Nanobody design against a bacterial nucleoside 2-deoxyribosyltransferase

A tryptophan, set beside a tyrosine near the end of a helix, is the most distinctive residue of this site on a bacterial nucleoside 2-deoxyribosyltransferase. The site also takes in the following loop, the N-terminal segment and a patch of nonpolar side chains. All structures and binding outcomes here are computed, and none is measured.

Target sequence: MGGLSRPEKSVYLAGAIERAPDGGATWRSRVQALLTQLGFSVFNPCIEEFEVLDAEEKKHFRQWKTENPERFQKAIRKILDRDLHHLMHHTALIVCYFDRYAMEGAGTAGELTLAYWAGIPVYLVLGIPRADVPSWILGCATRIFEDFTSLEEAFREHCRNGQVSAMVAGGGHGL

Starting nanobody (VHH): QVQLVESGGGLVQPGRSLRLSCAASGYDISPFAVAWYRQAPGKQRELVASIRYRGVLNYADSVKGRFTISRDNGKNTVYLQMNSLKPEDTAVYYCNVVLFDYWGQGTQVTVSS

Predicted starting complex, target first:
Amino acid sequence: MGGLSRPEKSVYLAGAIERAPDGGATWRSRVQALLTQLGFSVFNPCIEEFEVLDAEEKKHFRQWKTENPERFQKAIRKILDRDLHHLMHHTALIVCYFDRYAMEGAGTAGELTLAYWAGIPVYLVLGIPRADVPSWILGCATRIFEDFTSLEEAFREHCRNGQVSAMVAGGGHGL
Amino acid sequence: QVQLVESGGGLVQPGRSLRLSCAASGYDISPFAVAWYRQAPGKQRELVASIRYRGVLNYADSVKGRFTISRDNGKNTVYLQMNSLKPEDTAVYYCNVVLFDYWGQGTQVTVSS
């Protein structure tokens, strides 16, 4: 029902952005397309990265990293606040692609640590051999997938086994 | 096949207590948020409480201080302790695994003198 106050059914797509060659966009687009088709809300940080910045910040904040650290910190905190607010208040599951670019940065590890602490499940897709993944990152994971195909099948199998019956009940069985 | 079975409903007098259980089978729900909803006759279904693996997420204002959500992950079960029941708490109570939208069949709670 449209009037129900439901807990968020949102999937947060974590992984490298700044250091990734394509900004992490290709895998996120693939996963987002499937999850949206299956009825999940998806938070894709790649899409609206700068929506919280004003015009001056959008134009200059990357230069400020070295030239004006105080203004840089103020600007980057707006992005942090948006992303971490969504993670902590709206996220039911993280899907994380952990490749060498995610390992080189700090943001992904921070997000996984917060999810672990808050009790938000983490579906981790490996982009490097398991032996090379830091122990801390493996410890944050709820389930680990060797590729996106197996991740996607896990979501499809879930819908075949239970959620399809609930959605068909819009014709009679739905709650 | 994932199944959620609610139990513990019944007819009670105002001021009394009930404890609802939501037992899951066919799937380990412990990593996932679980919510209790209720629906009174002629009303829309409303959120009552929700819990993550590691702590309570929310209580509706109308039940704060009276209801407590908890979970026993070893038994794959979520509970709703309902104290100081009022006639306005009369409803069918449903449990829901939030991420995958699994629902139980509901259990009736009736608070009446």
């Amino acid at each position: 029902m449209g009037g129900l106050s439901r807990p968020e059914k949102s999937v947060y797509l974590a992984g490298a952005i700044e250091r990734a060659p394509d900004g992490g966009a290709t895998w996120r687009s693939r996963v987002q397309a499937l999850l949206t088709q299956l009825g999940f809300s998806v938070f894709n940080p790649c899409i609206e990265e700068f929506e919280v910045l004003d015009a001056e910040e959008k134009k200059h904040f990357r230069q400020w990293k070295t030239e004006n650290p105080e203004r840089f910190q103020k600007a980057i905190r707006k992005i942090l606040d948006r992303d971490l607010h969504h993670l902590m208040h709206h996220t039911a599951l993280i899907v994380c692609y952990f490749d060498r670019y995610a390992m080189e940065g700090a943001g992904t590890a921070g997000e996984l640590t917060l999810a672990y602490w808050a009790g938000i499940p983490v579906y981790l897709v490996l982009g490097i051999p398991r032996a090379d993944v830091p122990s801390w990152i493996l410890g944050c994971a709820t389930r680990i997938f060797e590729d996106f195909t197996s991740l996607e099948e896990a979501f499809r199998e879930h819908c075949r086994n239970g959620q399809v019956s609930a959605m068909v009940a819009g014709g009679g069985h739905g709650l | 096949q994932v199944q959620l079975v609610e139990s513990g409903g019944g007819l009670v007098q105002p001021g009394r207590s009930l404890r609802l259980s939501c037992a899951a089978s066919g799937y380990d729900i412990s990593p996932f948020a679980v919510a209790w909803y209720r629906q009174a006759p002629g009303k829309q279904r409303e959120l009552v409480a929700s819990i993550r693996y590691r702590g309570v997420l929310n209580y509706a204002d109308s039940v704060k201080g009276r209801f407590t959500i908890s979970r026993d992950n070893g038994k794959n079960t979520v509970y709703l302790q309902m104290n100081s029941l009022k006639p306005e708490d009369t409803a069918v109570y449903y449990c829901n695994v939030v991420l995958f939208d699994y629902w139980g069949q509901g259990t009736q709670v009736t608070v009446s003198s």

Numbering is sequential along each chain, with no antibody scheme applied. At the start, the binder's CDR2 hydrogen-bonds to the target backbone at Met88, Tyr116 and Trp117. CDR1 lies against target Pro121, Tyr123 and Thr142, and CDR3 covers target Phe40, Ala92, Leu93 and His158. Each round edits the parent, meaning the best design so far, and is judged against it.

Round 1. P31M/R54F ranks far worse. In the parent, binder Pro31 in CDR1 rests on target Thr142, and Arg54 in CDR2 hydrogen-bonds to the backbone of target Tyr116 and Trp117. Phenylalanine cannot donate such bonds, and methionine lacks proline's rigidity. The variant has no reliable placement on the target, so either change could be responsible.

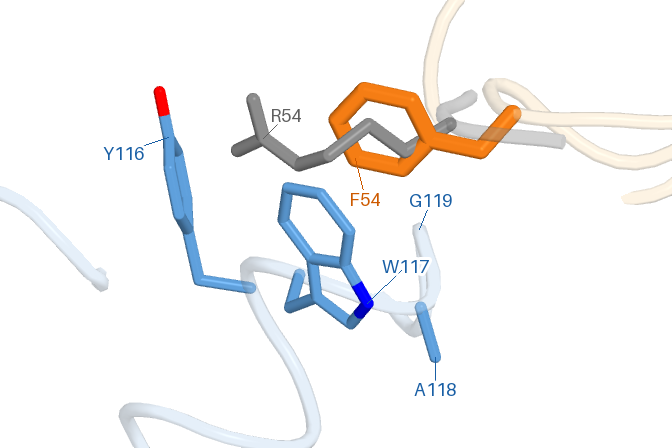
R54F near target Tyr116 and Trp117, with the old side chain in gray, the new one in orange and target residues in blue. Only one of the repeated predictions is pictured each time, with dashes for its possible hydrogen bonds; the text counts only contacts that most of the models share.

Round 2. R52K/F100Y is predicted to be very damaging. Binder Arg52 in CDR2 bonds to the backbone of target Met88 and lies against Ile120, while Phe100 in CDR3 meets target Phe40, Phe155 and His158. Lysine keeps the charge but loses arginine's flat, branched tip, and tyrosine brings a hydroxyl into largely nonpolar surroundings. Both look conservative, yet the model finds no convincing complex.

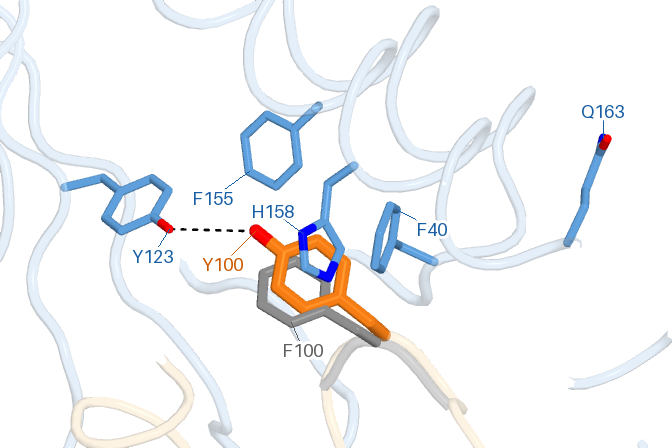
F100Y among target Phe40, Tyr123, Phe155 and His158.

Round 3. With R54F/L99W, the nanobody is much less likely to bind, by the model. Its position on the target becomes uncertain. Binder Leu99 in CDR3 fits against target Phe40, Ala92 and Leu93, where tryptophan may be too bulky. However, Phe54 again removes the donor to the target's helix backbone, which could be explanation enough.

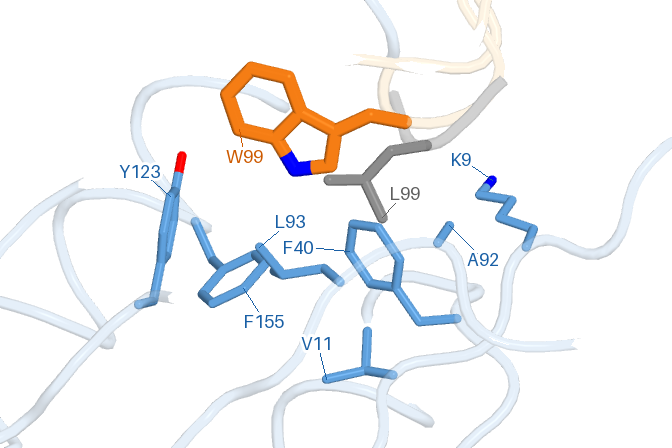
L99W laid onto the parent's pose, near target Phe40, Ala92 and Leu93.

Round 4. R54K/V98P ranks better and becomes the parent. Binder Lys54 keeps the bond to the target's Tyr116 backbone, gives up the one to Trp117, and lies along Tyr116 and Gly119. A positive donor generally suits the free carbonyls at a helix's C-terminal end. In CDR3, Pro98 touches target Pro7 as valine did and may stiffen the loop, while binder Phe100 loses target Phe155. The gain cannot be assigned to either edit alone.

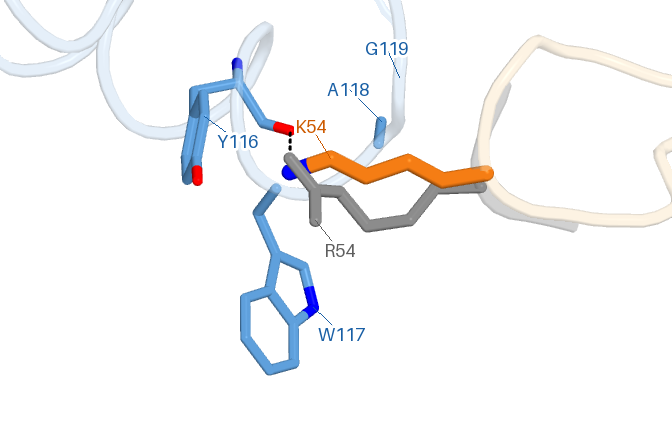
R54K beside target Tyr116, Trp117 and Gly119.

Round 5. Under P31Y/K54I, the modelled interaction gets much weaker, and no dependable pose emerges. Binder Pro31 sits against target Pro121 and Thr142 in the parent, and tyrosine is far larger. Isoleucine at 54 cannot replace lysine's bond to the target's Tyr116 backbone. As with phenylalanine, the missing donor is a plausible cause.

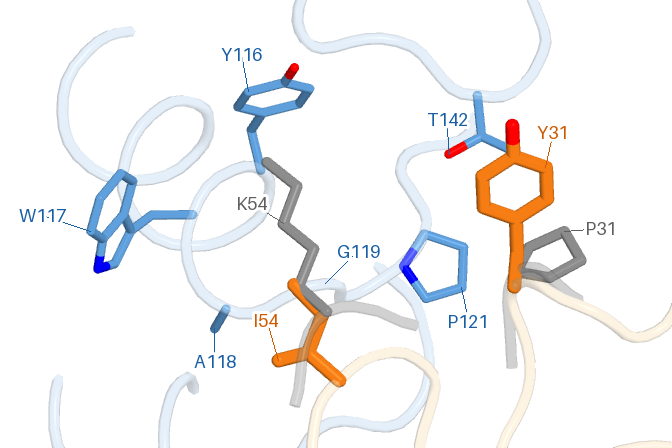
K54I and P31Y near target Tyr116, Gly119, Pro121 and Thr142.

Round 6. F32S/F100W ranks worse. Binder Phe32 in CDR1 covers target Pro121, whereas serine holds no lasting contact. Trp100 keeps target Phe40 and His158 and adds Leu93, Tyr123 and Phe155. The nanobody shifts: its Lys54 reaches target Trp117, its Asp101 pairs with Lys9 and its Tyr102 meets Asn161, but its N-terminus leaves Val164 and Ser165 and its Tyr37 leaves Pro7. The wider reach of Trp100 apparently fails to offset these losses.

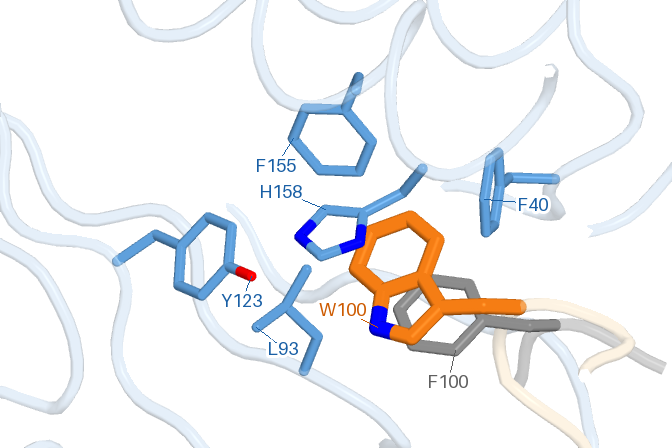
F100W among target Phe40, Leu93, Tyr123, Phe155 and His158.

Round 7. R52H/L57M makes binding far less likely, by the model. In this parent, binder Arg52 forms a salt bridge with target Glu8 alongside its Met88 and Ile120 contacts, and Leu57 in CDR2 also touches Glu8. The variant cannot be placed with confidence. Histidine is shorter and mostly neutral, so it seems a likelier cause than the mild change to methionine.

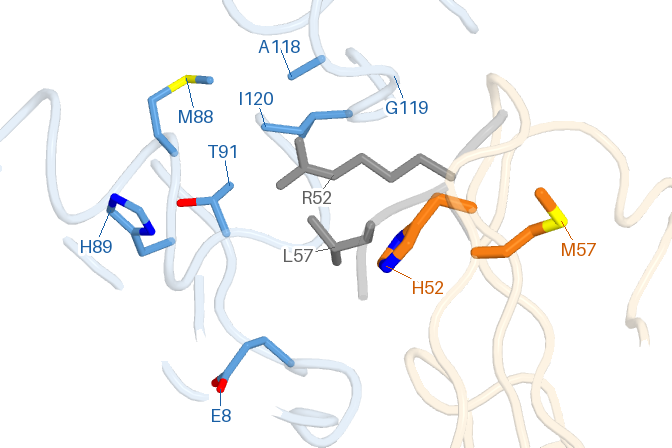
R52H and L57M near target Glu8, Met88 and Ile120.

Round 8. Y27Q/Y53M is predicted to be advantageous, and both edits carry forward. Binder Tyr27 in CDR1 only grazes target Tyr123 and His158, while glutamine hydrogen-bonds to His158. Binder Tyr53 in CDR2 skims target Gly119, while flexible methionine settles against Gly119 and Pro121. The pose moves, bringing binder Arg52 to target Ala118 and releasing the binder's N-terminal contacts and Leu57's hold on target Glu8. Both new side chains engage more closely, so either may contribute.

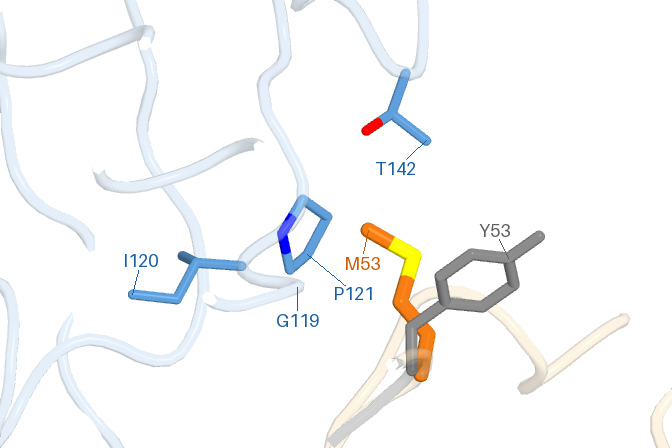
Y53M beside target Gly119, Ile120, Pro121 and Thr142.

Round 9. F32G/R52F ranks far below the parent. Glycine removes the binder ring that lies on target Pro121 and His158. Phenylalanine at 52 can supply neither the salt bridge to target Glu8 nor the bonds to the Met88 and Ala118 backbone. The model settles on no trustworthy arrangement, and either loss could account for that.

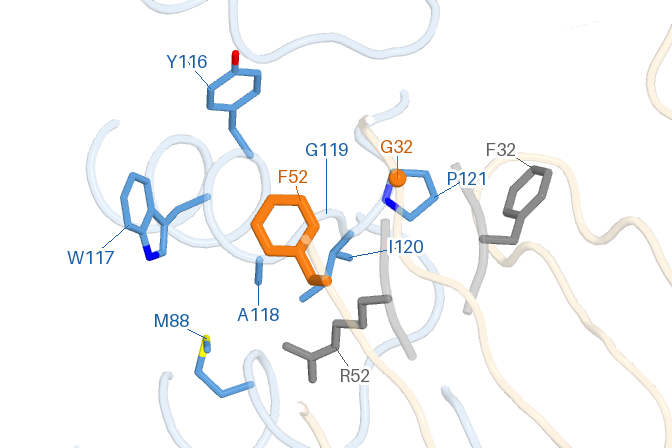
R52F and F32G near target Met88, Ala118, Gly119 and Pro121.

Round 10. The modelled interaction gets weaker with L57N/P98N. Binder Leu57 only brushes target Glu8, and asparagine there makes no persistent contact. Asn98 trades proline's contact with target Pro7 for a hydrogen bond to the Glu8 backbone, and a shift brings binder Val2 to target Asn161. The new bonds may not repay the loss of proline's nonpolar fit and rigidity, though Asn57 could also contribute.

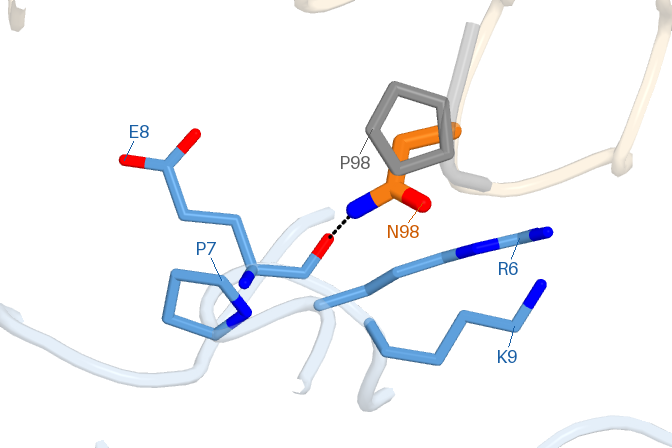
P98N beside target Arg6, Pro7, Glu8 and Lys9.

Round 11. P31I/F32G is predicted to be severely damaging. In the parent, these neighboring binder residues cover target Pro121, Thr142 and His158. The edits remove a backbone restraint and an aromatic ring together, which probably loosens CDR1. No well-defined complex is available to confirm this.

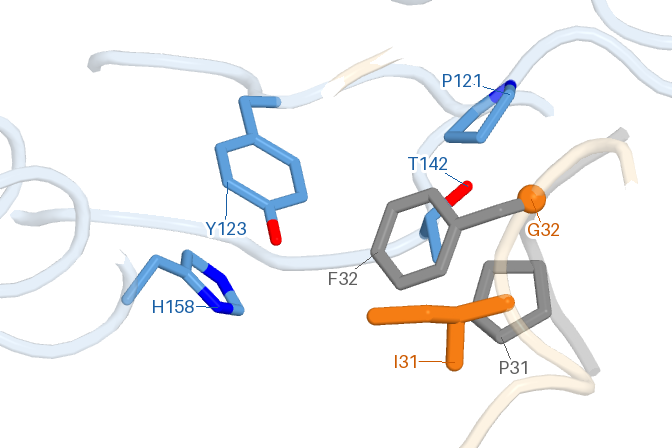
P31I and F32G near target Pro121, Tyr123, Thr142 and His158.

Round 12. K54R/Y102I is more likely to bind, by the model, and takes over as parent. The restored binder Arg54 holds target Tyr116 much as lysine did, without touching Gly119. In CDR3, Tyr102 bonds to the target's His158 backbone and touches Gly162, whereas isoleucine has no regular partner. As the pose shifts, binder Met53 gains a backbone-to-backbone bond with target Gly119, Val56 meets Ala118 and Pro98 meets Lys9. Binder Arg52 loses its bond to target Met88 and its packing against Ala118. The edited residues' own contacts do not explain the gain, which may come from this reseating.

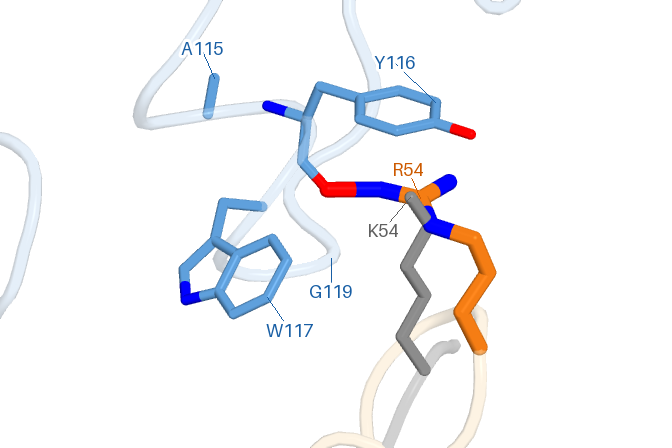
K54R beside target Ala115, Tyr116, Trp117 and Gly119.

Round 13. R52H/P98F ranks much worse and leaves the binding mode unresolved. Binder Arg52 now links target Glu8 with the Ala118 backbone and lies on Gly119, a span histidine is unlikely to cover. Phenylalanine at 98 may also crowd target Pro7 and Lys9, where compact proline fits.

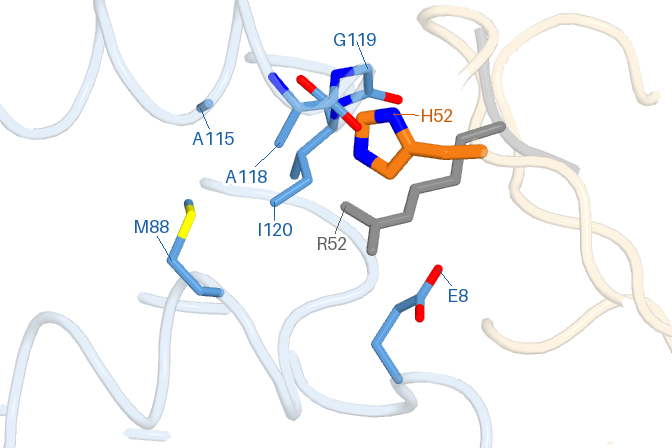
R52H laid onto the parent's pose, near target Glu8, Ala118 and Gly119.

Round 14. M53L/R54D greatly weakens the modelled interaction, with no credible pose. Binder Met53 runs along target Gly119, Pro121 and Thr142, a surface that branched leucine may follow less well. Aspartate at 54 replaces the donor to the target's Tyr116 backbone with a negative charge, which the end of that helix should disfavor.

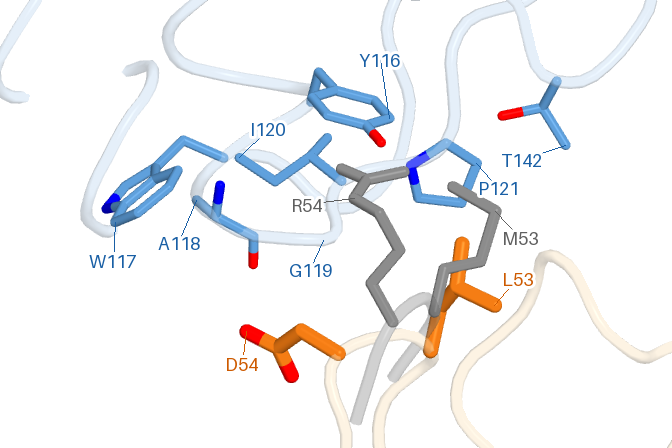
M53L and R54D near target Tyr116, Gly119, Pro121 and Thr142.

Round 15. P31Y/D101N is less likely to bind, by the model. Binder Pro31 makes only glancing contact with target Pro121 and Thr142 in this parent, and tyrosine lies against Thr142 and Arg143. Binder Asp101 in CDR3 touches target Ser165, while asparagine keeps no stable contact. Tyr31 can therefore be accommodated in this pose, and the cost may lie in losing proline's rigidity or aspartate's contact and charge.

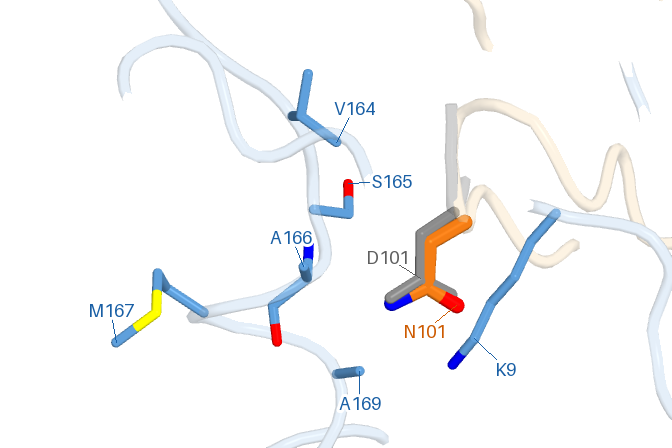
D101N near target Lys9, Val164 and Ser165.

Round 16. F32L/A35V ranks far worse. Binder Leu32 scarcely reaches target Pro121 and loses His158, both of which phenylalanine covers. Binder Ala35 in CDR1 sits against target Pro7, but valine merely grazes Glu8. The nanobody shifts, and its Asp101 meets target Lys9. A smaller residue at 32 and a bulkier one at 35 appear to unseat CDR1, though their effects cannot be separated.

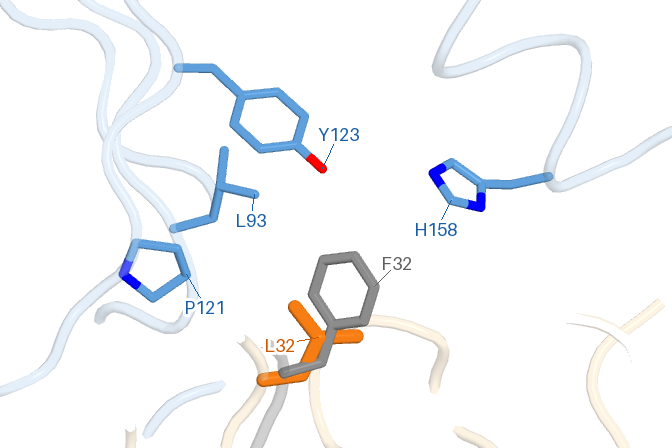
F32L near target Leu93, Pro121, Tyr123 and His158.

The best design comes from round 12 and carries Y27Q/Y53M/V98P/Y102I, with position 54 back at arginine. It ranks far better than the start, and its interface is predicted with confidence.

Final nanobody: QVQLVESGGGLVQPGRSLRLSCAASGQDISPFAVAWYRQAPGKQRELVASIRMRGVLNYADSVKGRFTISRDNGKNTVYLQMNSLKPEDTAVYYCNVPLFDIWGQGTQVTVSS

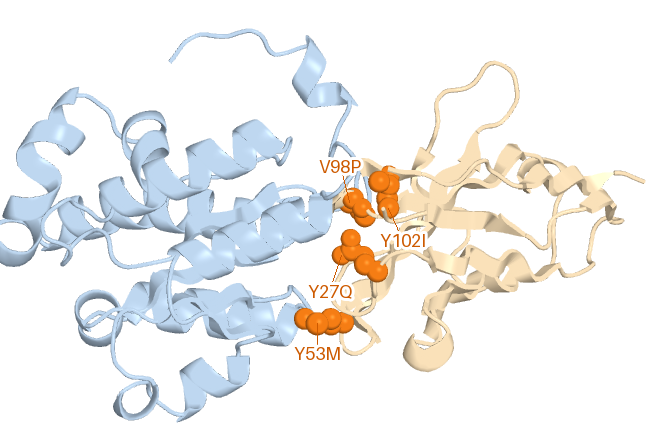
The final complex, with the target in pale blue, the binder in pale orange and side chains that differ from the start as orange spheres.

The predictions favor a CDR2 with long, positive hydrogen-bond donors: arginine at binder position 52 for target Glu8 and the Ala118 backbone, and arginine or lysine at 54 for the Tyr116 backbone. Between them, flexible Met53 follows target Gly119, Pro121 and Thr142. In CDR1, they favor polar Gln27 at target His158, aromatic Phe32 over Pro121 and His158, and small Ala35 against Pro7. In CDR3, compact Pro98 meets target Pro7 and Lys9, while nonpolar Leu99 and Phe100 share the patch around Phe40. Binder position 102 needs no direct contact in the final pose.

The changes to avoid, by the model, are replacing binder Arg52 even with lysine, putting a nonpolar or acidic residue at 54, and shrinking Phe32. Designs that replace Pro31, Pro98 or Asp101, or enlarge Ala35, Leu99 or Phe100, also rank worse. Every edit is tested with a partner, so the preferences seen repeatedly, at 32, 52 and 54, are the best supported.